# Designing a minibinder against EEF2KMT

The target is protein-lysine N-methyltransferase EEF2KMT isoform X1 from Nicrophorus vespilloides, possibly a single domain of it.

Target sequence: MCDKQLEVIKKQFFCGVPVTEIDWKDFLEHLSWEDQELFIQQTVDSSDNILHPLRVSYQKAFVKYVLDRLGTSEAVHDVVYNAFGRLVATPNTGDSFKHYRVSEQLNLILKENANFISEGTTGLCTWQAGIALAEWCVQNQEIFKGKTLHLAQKLRKS

Starting binder: GATEAWIAFVRSMKGVSDVEHRKDPDTPNHTLTFKVRDGDRTDTITDTYQLVDDGKSPVITAQRVVRDN

In silico complex, binder last:
């Protein structure tokens, strides 16, 4: 398993890059049975995601995509099916988060959801300039070229 | 640590000034308060966050924006 490509996929997963836009290359084609477990443990079953989970519907789409690709090649490790089953059983309610690796020293976790949009100050909430700039900085990294990050689109270049 | 990195990142943003950090002594909450200038208007922004992952990751849970004009 290519550790370099794993780190790219992890960064894109954690900040919520649409699953079909993740830079998979041939990663899933070369994912051994044993490496399937590690991959799941470092993404949807990671402590980061368990403690500050991404939106459940996104996680379901991620694992479904993985299952669909593995199911066309070889036997699928039970951990992948178990992760999918856990996600299907998880209500798509409550808080969700995105994780942005801004630098080695700063991993920024953004709580997202409609629960923070409470009154007519919604336009002022887009002034989470620090979070939007973090997305912009991440989006300008090589591994994100051509990817769309939701909040980064709201920042205008000066 | 992460608070220092977060402060530095916020200070690098256009129009930002008066960055102040506070740790609430009674809760795990931190606040970072700063001003953002946009033309003639100035907003005071307060981000509420907690530190996780052994102090490496700020989790931003709330933001308050007050227009100062």
């Amino acid at each position: 398993m290519c550790d370099k490509q794993l780190e790219v996929i992890k960064k894109q997963f954690f900040c919520g890059v649409p699953v079909t836009e993740i830079d998979w290359k041939d990663f899933l084609e070369h994912l051994s049975w044993e490496d399937q477990e590690l991959f799941i443990q470092q993404t949807v079953d990671s402590s980061d995601n368990i403690l500050h989970p991404l939106r459940v519907s996104y996680q379901k789409a991620f694992v479904k995509y993985v299952l669909d690709r593995l199911g066309t090649s070889e036997a699928v490790h039970d951990v992948v099916y178990n992760a999918f089953g856990r996600l299907v059983a998880t209500p798509n309610t409550g808080d969700s988060f995105k994780h942005y690796r801004v630098s080695e020293q700063l991993n920024l976790i953004l709580k997202e959801n409609a629960n923070f949009i409470s009154e007519g100050t919604t336009g002022l909430c887009t002034w989470q300039a620090g979070i939007a700039l973090a997305e912009w900085c991440v989006q300008n990294q090589e591994i994100f070229k051509g990817k769309t990050l939701h909040l980064a689109q709201k920042l205008r270049k000066s | 640590g992460a608070t220092e990195a977060w402060i530095a990142f916020v200070r690098s943003m256009k129009g930002v000034s008066d960055v102040e950090h506070r740790k609430d002594p009674d809760t795990p909450n931190h606040t970072l308060t700063f001003k953002v200038r946009d033309g003639d208007r100035t907003d005071t922004i307060t981000d509420t966050y907690q530190l996780v992952d052994d102090g490496k990751s700020p989790v931003i849970t709330a933001q308050r924006v007050v227009r100062d004009n």

All structures and binding effects described here are computed predictions, not laboratory measurements.

## Helix 1, strand 4 and its preceding loop

What happens when the binder mutates phenylalanine 9 to leucine and isoleucine 60 to valine? Phe9, in helix 1, packs against target Val102, Leu106, Ala134 and Cys137; Ile60, in strand 4, forms backbone hydrogen bonds with target Ile109 and Lys111.

Predicted affinity increases, and this mutant becomes the current lead. Leu9 only grazes Val102 and Leu106, while Val60 keeps both bonds and adds packing on target Leu110. The binder shifts, gaining backbone bonds from its Lys56 and Gln63 to target Asn107 and Asn115. Smaller side chains may let the strands pair more closely, though neither mutation can be credited alone.

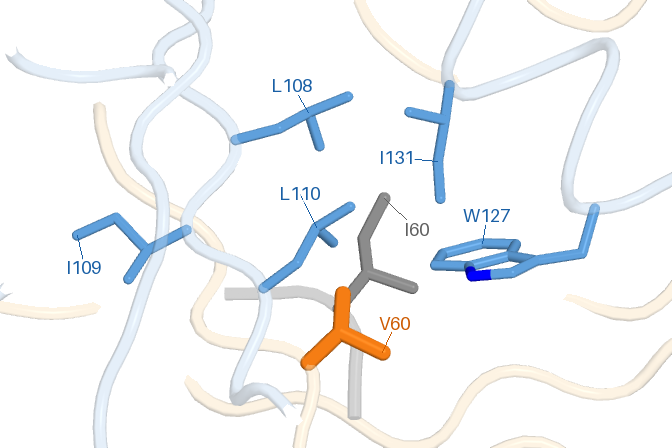
Isoleucine 60 to valine, with the old side chain gray, the new one orange and target residues, including Ile109 and Leu110, blue. These views use one predicted model apiece and draw its polar contacts as dashes; the description keeps to bonds found in a majority of the models.

How does valine 65 to glutamine fare? In the current lead, this strand 4 valine packs on target Leu124 and makes backbone bonds with Ile117 and Glu119.

The calculation strongly disfavors it, and no reliable pose emerges. Glutamine is longer and polar, so it probably replaces valine poorly against a leucine.

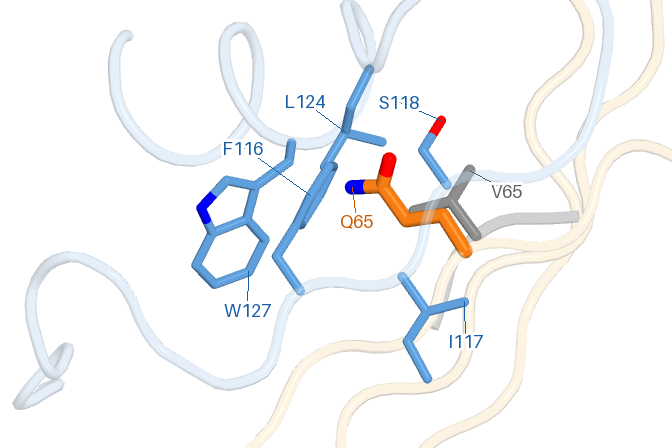
Valine 65 to glutamine, overlaid on the lead's pose near target Ile117 and Leu124.

What follows from serine 57 to methionine? This loop serine hydrogen-bonds to target Asn107 and packs against Asn107 and Ile109.

The modelled interface deteriorates sharply. Met57 retains the packing but loses the hydrogen bond, the binder moves, and its Lys56 loses the backbone bond to Asn107. The loop seems to need a small polar residue here.

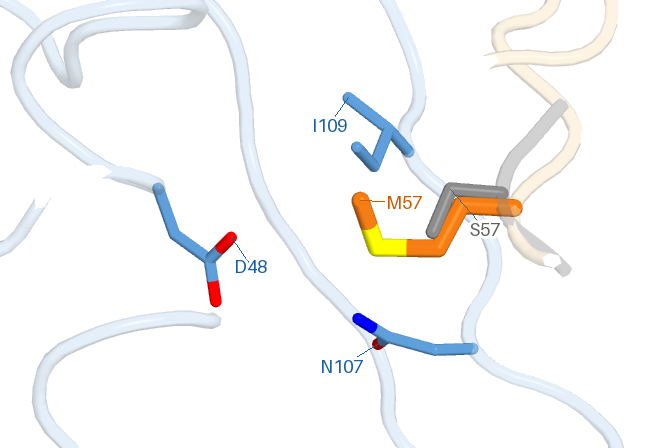
Serine 57 to methionine beside target Asp48, Asn107 and Ile109.

Suppose tryptophan 6 to phenylalanine accompanies valine 65 to glutamine? Trp6, in helix 1, rests on target Leu106 and Leu108, while Val65 lies against target Leu124.

The pair is predicted to be very harmful, leaving the binder's placement uncertain. Gln65 alone did the same, so this mutant says little about Phe6.

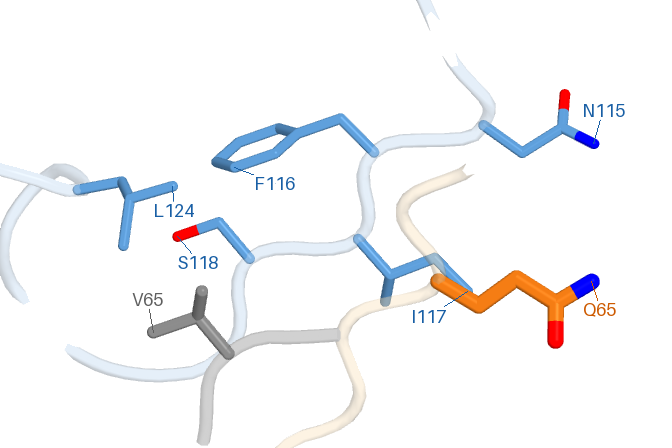
Valine 65 to glutamine, superimposed on the lead's pose by target Phe116, Ile117 and Leu124.

What about alanine 2 to glycine with alanine 62 to methionine? Ala2, in helix 1, brushes target Gln105 and Leu106; Ala62, in strand 4, brushes target Ala114 and Asn115.

Predicted affinity decreases steeply, with no dependable pose. Glycine may loosen the helix, or methionine may crowd the paired strands; the two effects cannot be separated.

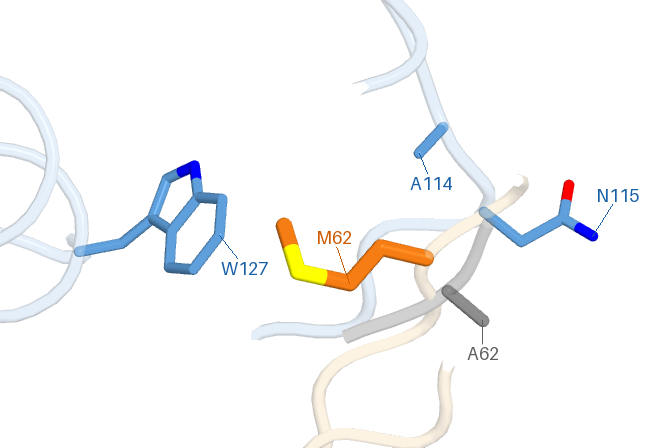
Alanine 62 to methionine, overlaid on the lead's pose near target Ala114 and Asn115.

How do serine 12 to phenylalanine and valine 60 to methionine perform? Ser12, in helix 1, lightly contacts target Arg156, and Val60 packs on target Leu110 while bonding to Ile109 and Lys111.

Together they are predicted to impair binding. Phe12 only skims target Leu151 and Gln153. Met60 keeps valine's contacts and reaches target Trp127, whose backbone gains a bond from binder Gln63 as the pose shifts. These added contacts do not explain the decline.

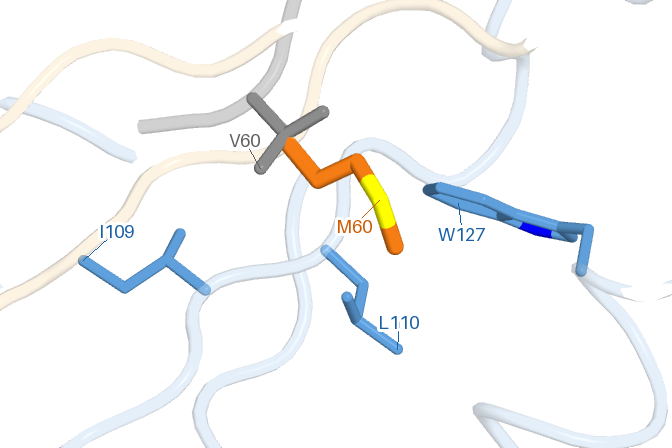
Valine 60 to methionine among target Ile109, Leu110 and Trp127.

What results from alanine 2 to tryptophan plus serine 57 to threonine? Ala2 makes glancing contact with target Gln105 and Leu106, and Ser57 hydrogen-bonds to target Asn107.

This mutant is heavily disfavored by the calculation. Trp2 packs on Leu106 and Thr57 on Asn107 and Ile109, but the binder shifts and both Asn107 bonds, from binder positions 56 and 57, disappear. The resemblance to Met57 suggests that even an extra methyl group disturbs this loop, although Trp2 may contribute.

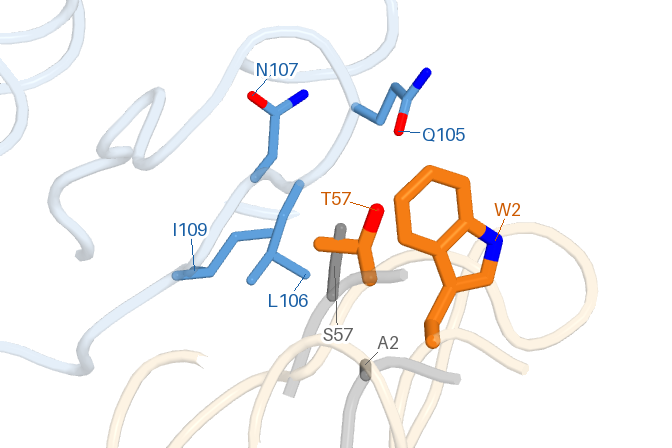
Serine 57 to threonine and alanine 2 to tryptophan, with target Gln105, Leu106, Asn107 and Ile109.

## Along strand 4

What is the effect of proline 58 to alanine with threonine 61 to methionine? Pro58 packs on target Leu106 and Leu108 and makes a backbone bond with Ile109; Thr61 just reaches target Ala114 and Asn115.

The combination is predicted to be harmless but no improvement, so the current lead stays. Ala58 gives up the leucine packing and adds a backbone bond to target Asn107, plausibly using the amide hydrogen that proline lacks. Met61 hardly meets Asn115. Binder Ile45 gains packing on target Trp127, while Ser57 loses its packing on Ile109 and Val60 its bond to Lys111. Gains and losses may cancel.

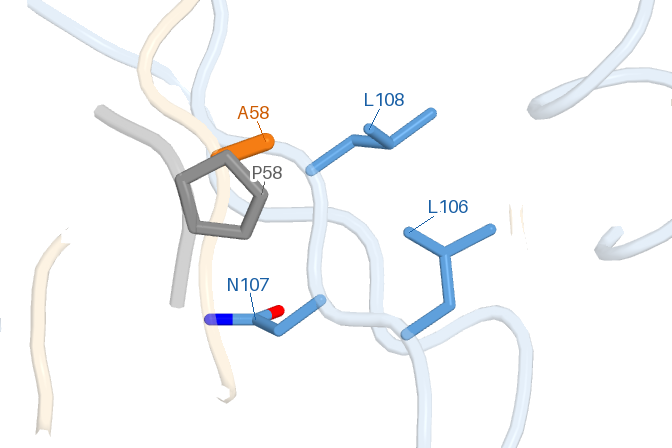
Proline 58 to alanine next to target Leu106, Asn107 and Leu108.

How does the interface respond to glutamine 63 to glutamate? Gln63 packs on target Phe116 and pairs through its backbone with Asn115 and Ile117.

Predicted affinity is essentially unchanged, and the mutation is not kept. In a shifted pose, Glu63 packs on target Trp127 and bonds to the backbone of Ala129, and binder Arg64 meets target Thr121. These contacts apparently offset the backbone bonds lost at binder positions 63, 65 and 67.

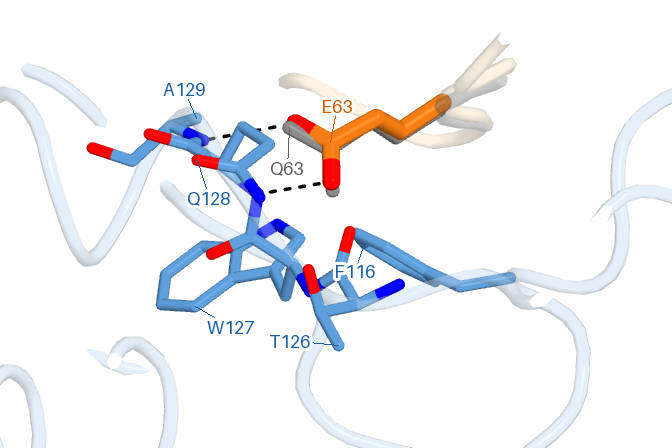
Glutamine 63 to glutamate near target Phe116, Trp127 and Ala129, with the old binder laid onto the new pose.

Where does valine 65 to threonine lead? Val65 sits against target Leu124, its backbone paired with Ile117 and Glu119.

It is predicted to impair binding severely, and the pose becomes unreliable. Threonine has nearly valine's shape, with a hydroxyl replacing one methyl group. Taken with Gln65, this points to polarity as the likely problem.

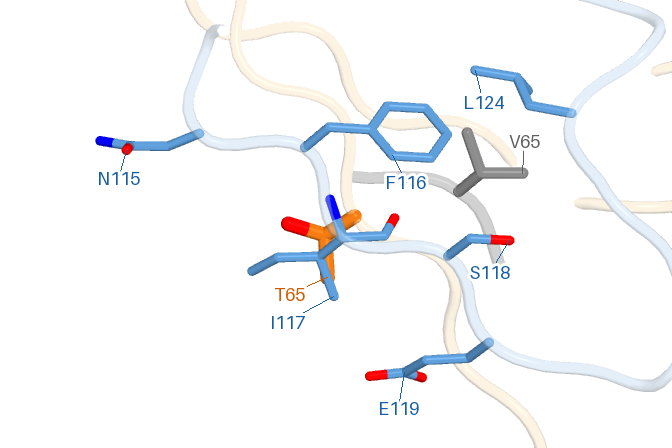
Valine 65 to threonine, overlaid on the lead's pose beside target Ile117, Glu119 and Leu124.

And aspartate 53 to asparagine combined with glutamine 63 to leucine? Asp53, in a loop, has no consistent target contact; Gln63 lies on target Phe116 and bonds to Asn115 and Ile117.

The modelled interface deteriorates drastically, giving no trustworthy placement. Since glutamate is tolerated, position 63 may prefer a long polar side chain, but Asn53 could instead have unsettled its loop.

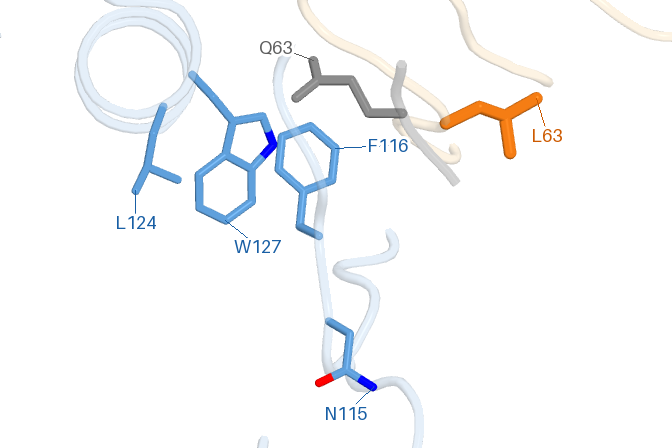
Glutamine 63 to leucine with target Asn115, Phe116, Leu124 and Trp127.

## The loops and helix 1

What does lysine 56 to proline do? This loop lysine makes a backbone hydrogen bond with target Asn107.

The calculation disfavors it by a wide margin and settles on no convincing pose. Proline restricts backbone angles and has no amide hydrogen, either of which could spoil the pairing with Asn107.

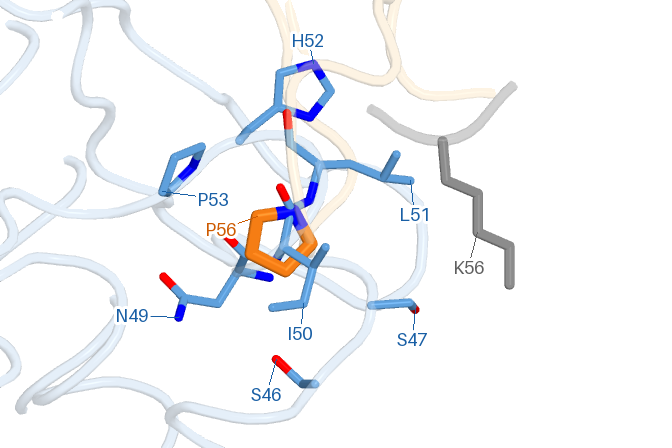
Lysine 56 to proline, superimposed on the lead's pose, with target Asn49, Ile50 and His52.

What comes of glycine 1 to lysine and lysine 14 to phenylalanine? Both are loop residues, with Gly1 grazing target Gln105 and Lys14 grazing target Lys157.

The pair is predicted to be neutral and is left behind. Lys1 finds no stable partner, while Phe14 packs on target Leu155 and Lys157 and makes a backbone bond with Leu155. Contacts so near the target chain's end, which may be mobile, perhaps add little.

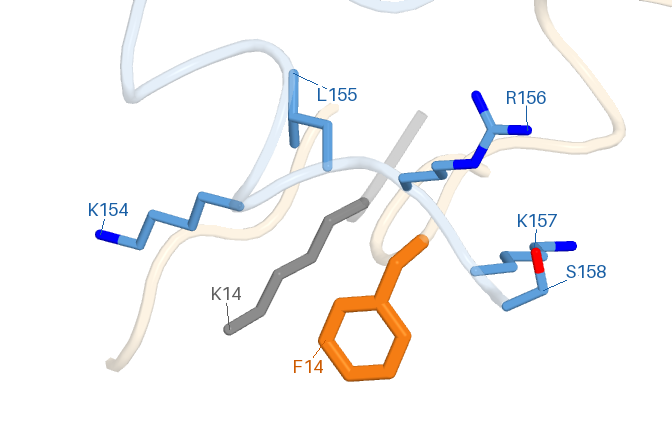
Lysine 14 to phenylalanine by target Leu155, Arg156 and Lys157.

How does tryptophan 6 to phenylalanine fare alone? Trp6 covers target Leu106 and Leu108.

The mutation is predicted to be helpful and joins the current lead. Phe6 packs on Leu108, and binder Leu9 now packs on Leu106. The smaller ring probably lets helix 1 settle onto these leucines. This also points to Gln65 as the cause of the earlier double mutant's decline.

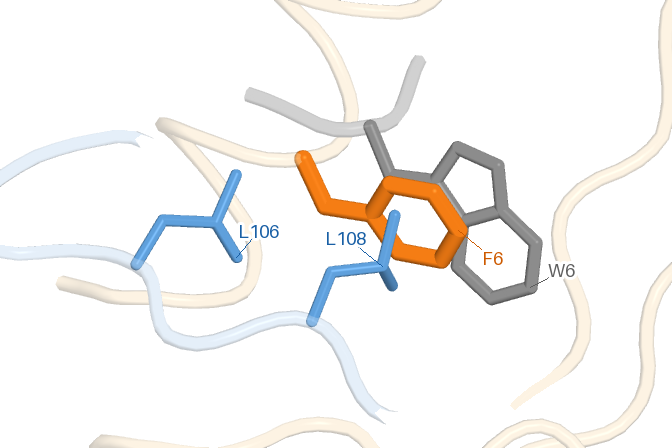
Tryptophan 6 to phenylalanine against target Leu106 and Leu108.

What happens with lysine 56 to valine? Lys56 engages the target through its backbone bond to Asn107.

The modelled interface improves, making this mutant the current lead. Val56 keeps the bond and packs on target Gln105. Binder Phe34 gains contact with target Trp127, while binder Val52 and Arg64 lose packing on target His52 and Ile117. Valine favors an extended backbone and, unlike proline, retains its amide hydrogen, so it may steady the approach to strand 4.

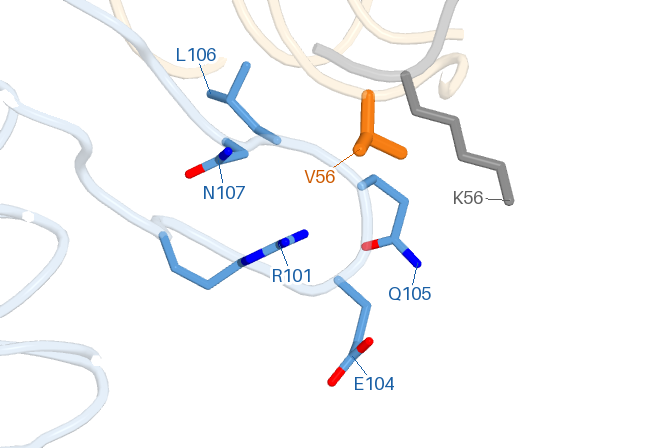
Lysine 56 to valine near target Gln105, Leu106 and Asn107.

## Strands 3 and 4

What is the outcome of arginine 67 to lysine? Arg67, late in strand 4, makes a backbone bond with target Glu119.

Predicted affinity decreases dramatically, and no credible pose remains. The contacts do not explain this, since lysine keeps the positive charge and could make the same backbone bond.

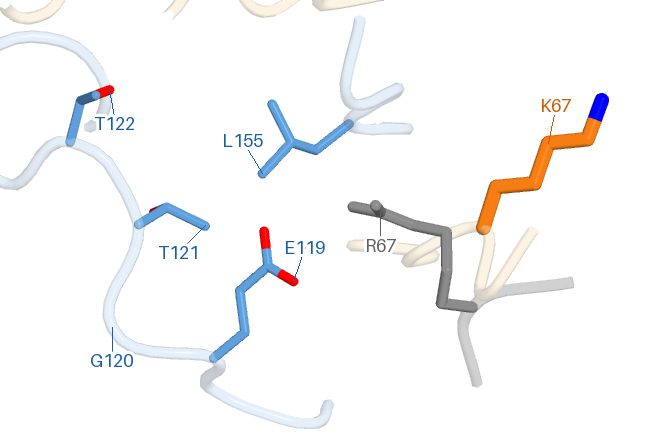
Arginine 67 to lysine with target Glu119, Gly120 and Thr121.

How about aspartate 47 to threonine? Asp47, in strand 3, makes no lasting contact with the target.

The modelled interface is about as good as before, and the current lead stands. Thr47 also lacks a steady partner, which probably explains the tolerance. Nonpolar contacts are merely redistributed: binder Leu9 and Met13 gain target Trp136, Met13 trades target Ile131 for Leu133, and Phe34 leaves target Trp127.

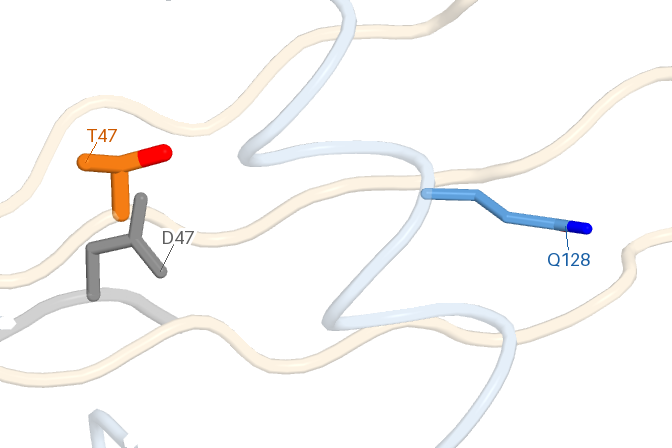
Aspartate 47 to threonine, shown with target Gln128.

What follows from proline 58 to tryptophan? Pro58 rests on target Leu106 and Leu108, with a backbone bond to Ile109.

It is predicted to be highly harmful. Like Ala58, Trp58 bonds to the backbone of target Asn107 and Ile109 without packing on the leucines. Here, though, the pose shifts: binder Phe6 gains Leu106, but Ala5 and Leu9 lose it, and Ala5 also leaves Gln105. The bulky ring probably displaces helix 1.

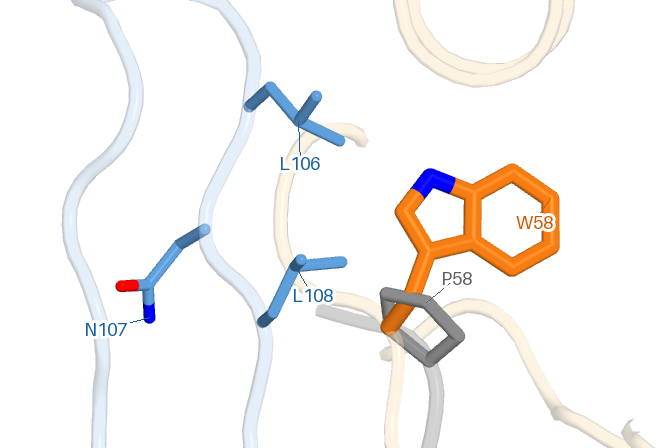
Proline 58 to tryptophan beside target Leu106, Asn107 and Leu108.

## The whole interface

The best design carries Phe6, Leu9, Val56 and Val60. The calculation strongly favors it over the start and models its interface confidently.

Final binder: GATEAFIALVRSMKGVSDVEHRKDPDTPNHTLTFKVRDGDRTDTITDTYQLVDDGVSPVVTAQRVVRDN

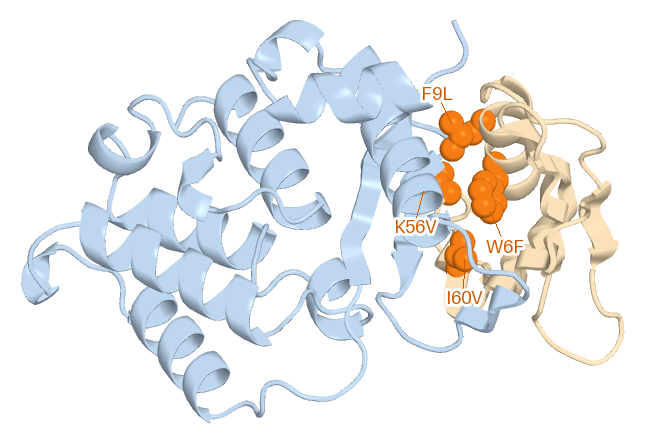
The final complex, with the target pale blue, the binder pale orange and side chains that differ from the start as orange spheres.

The predictions favor a binder that pairs its backbone with the target's strands: positions 56, 58 and 60 with target Asn107, Ile109 and Lys111, and positions 63, 65 and 67 with target Asn115, Ile117 and Glu119. Along this stretch, they prefer compact nonpolar valines at 56, 60 and 65, serine at 57 to bond with Asn107, a small residue at 58, glutamine or glutamate at 63, and arginine at 67.

Nonpolar packing completes the modelled interface. Binder Ala5, Phe6 and Leu9 cover the target's Val102, Leu106 and Leu108 patch, where moderate size appears to suit best. Binder Val59 meets target His52, Phe97 and Ile109, while binder Met13, Val16, Phe34 and Val36 gather around target Trp127.

The calculations argue against proline at 56, larger side chains at 57, tryptophan at 58, polar residues at 65 and lysine at 67. They give little reason to add bulk simply to make more contacts.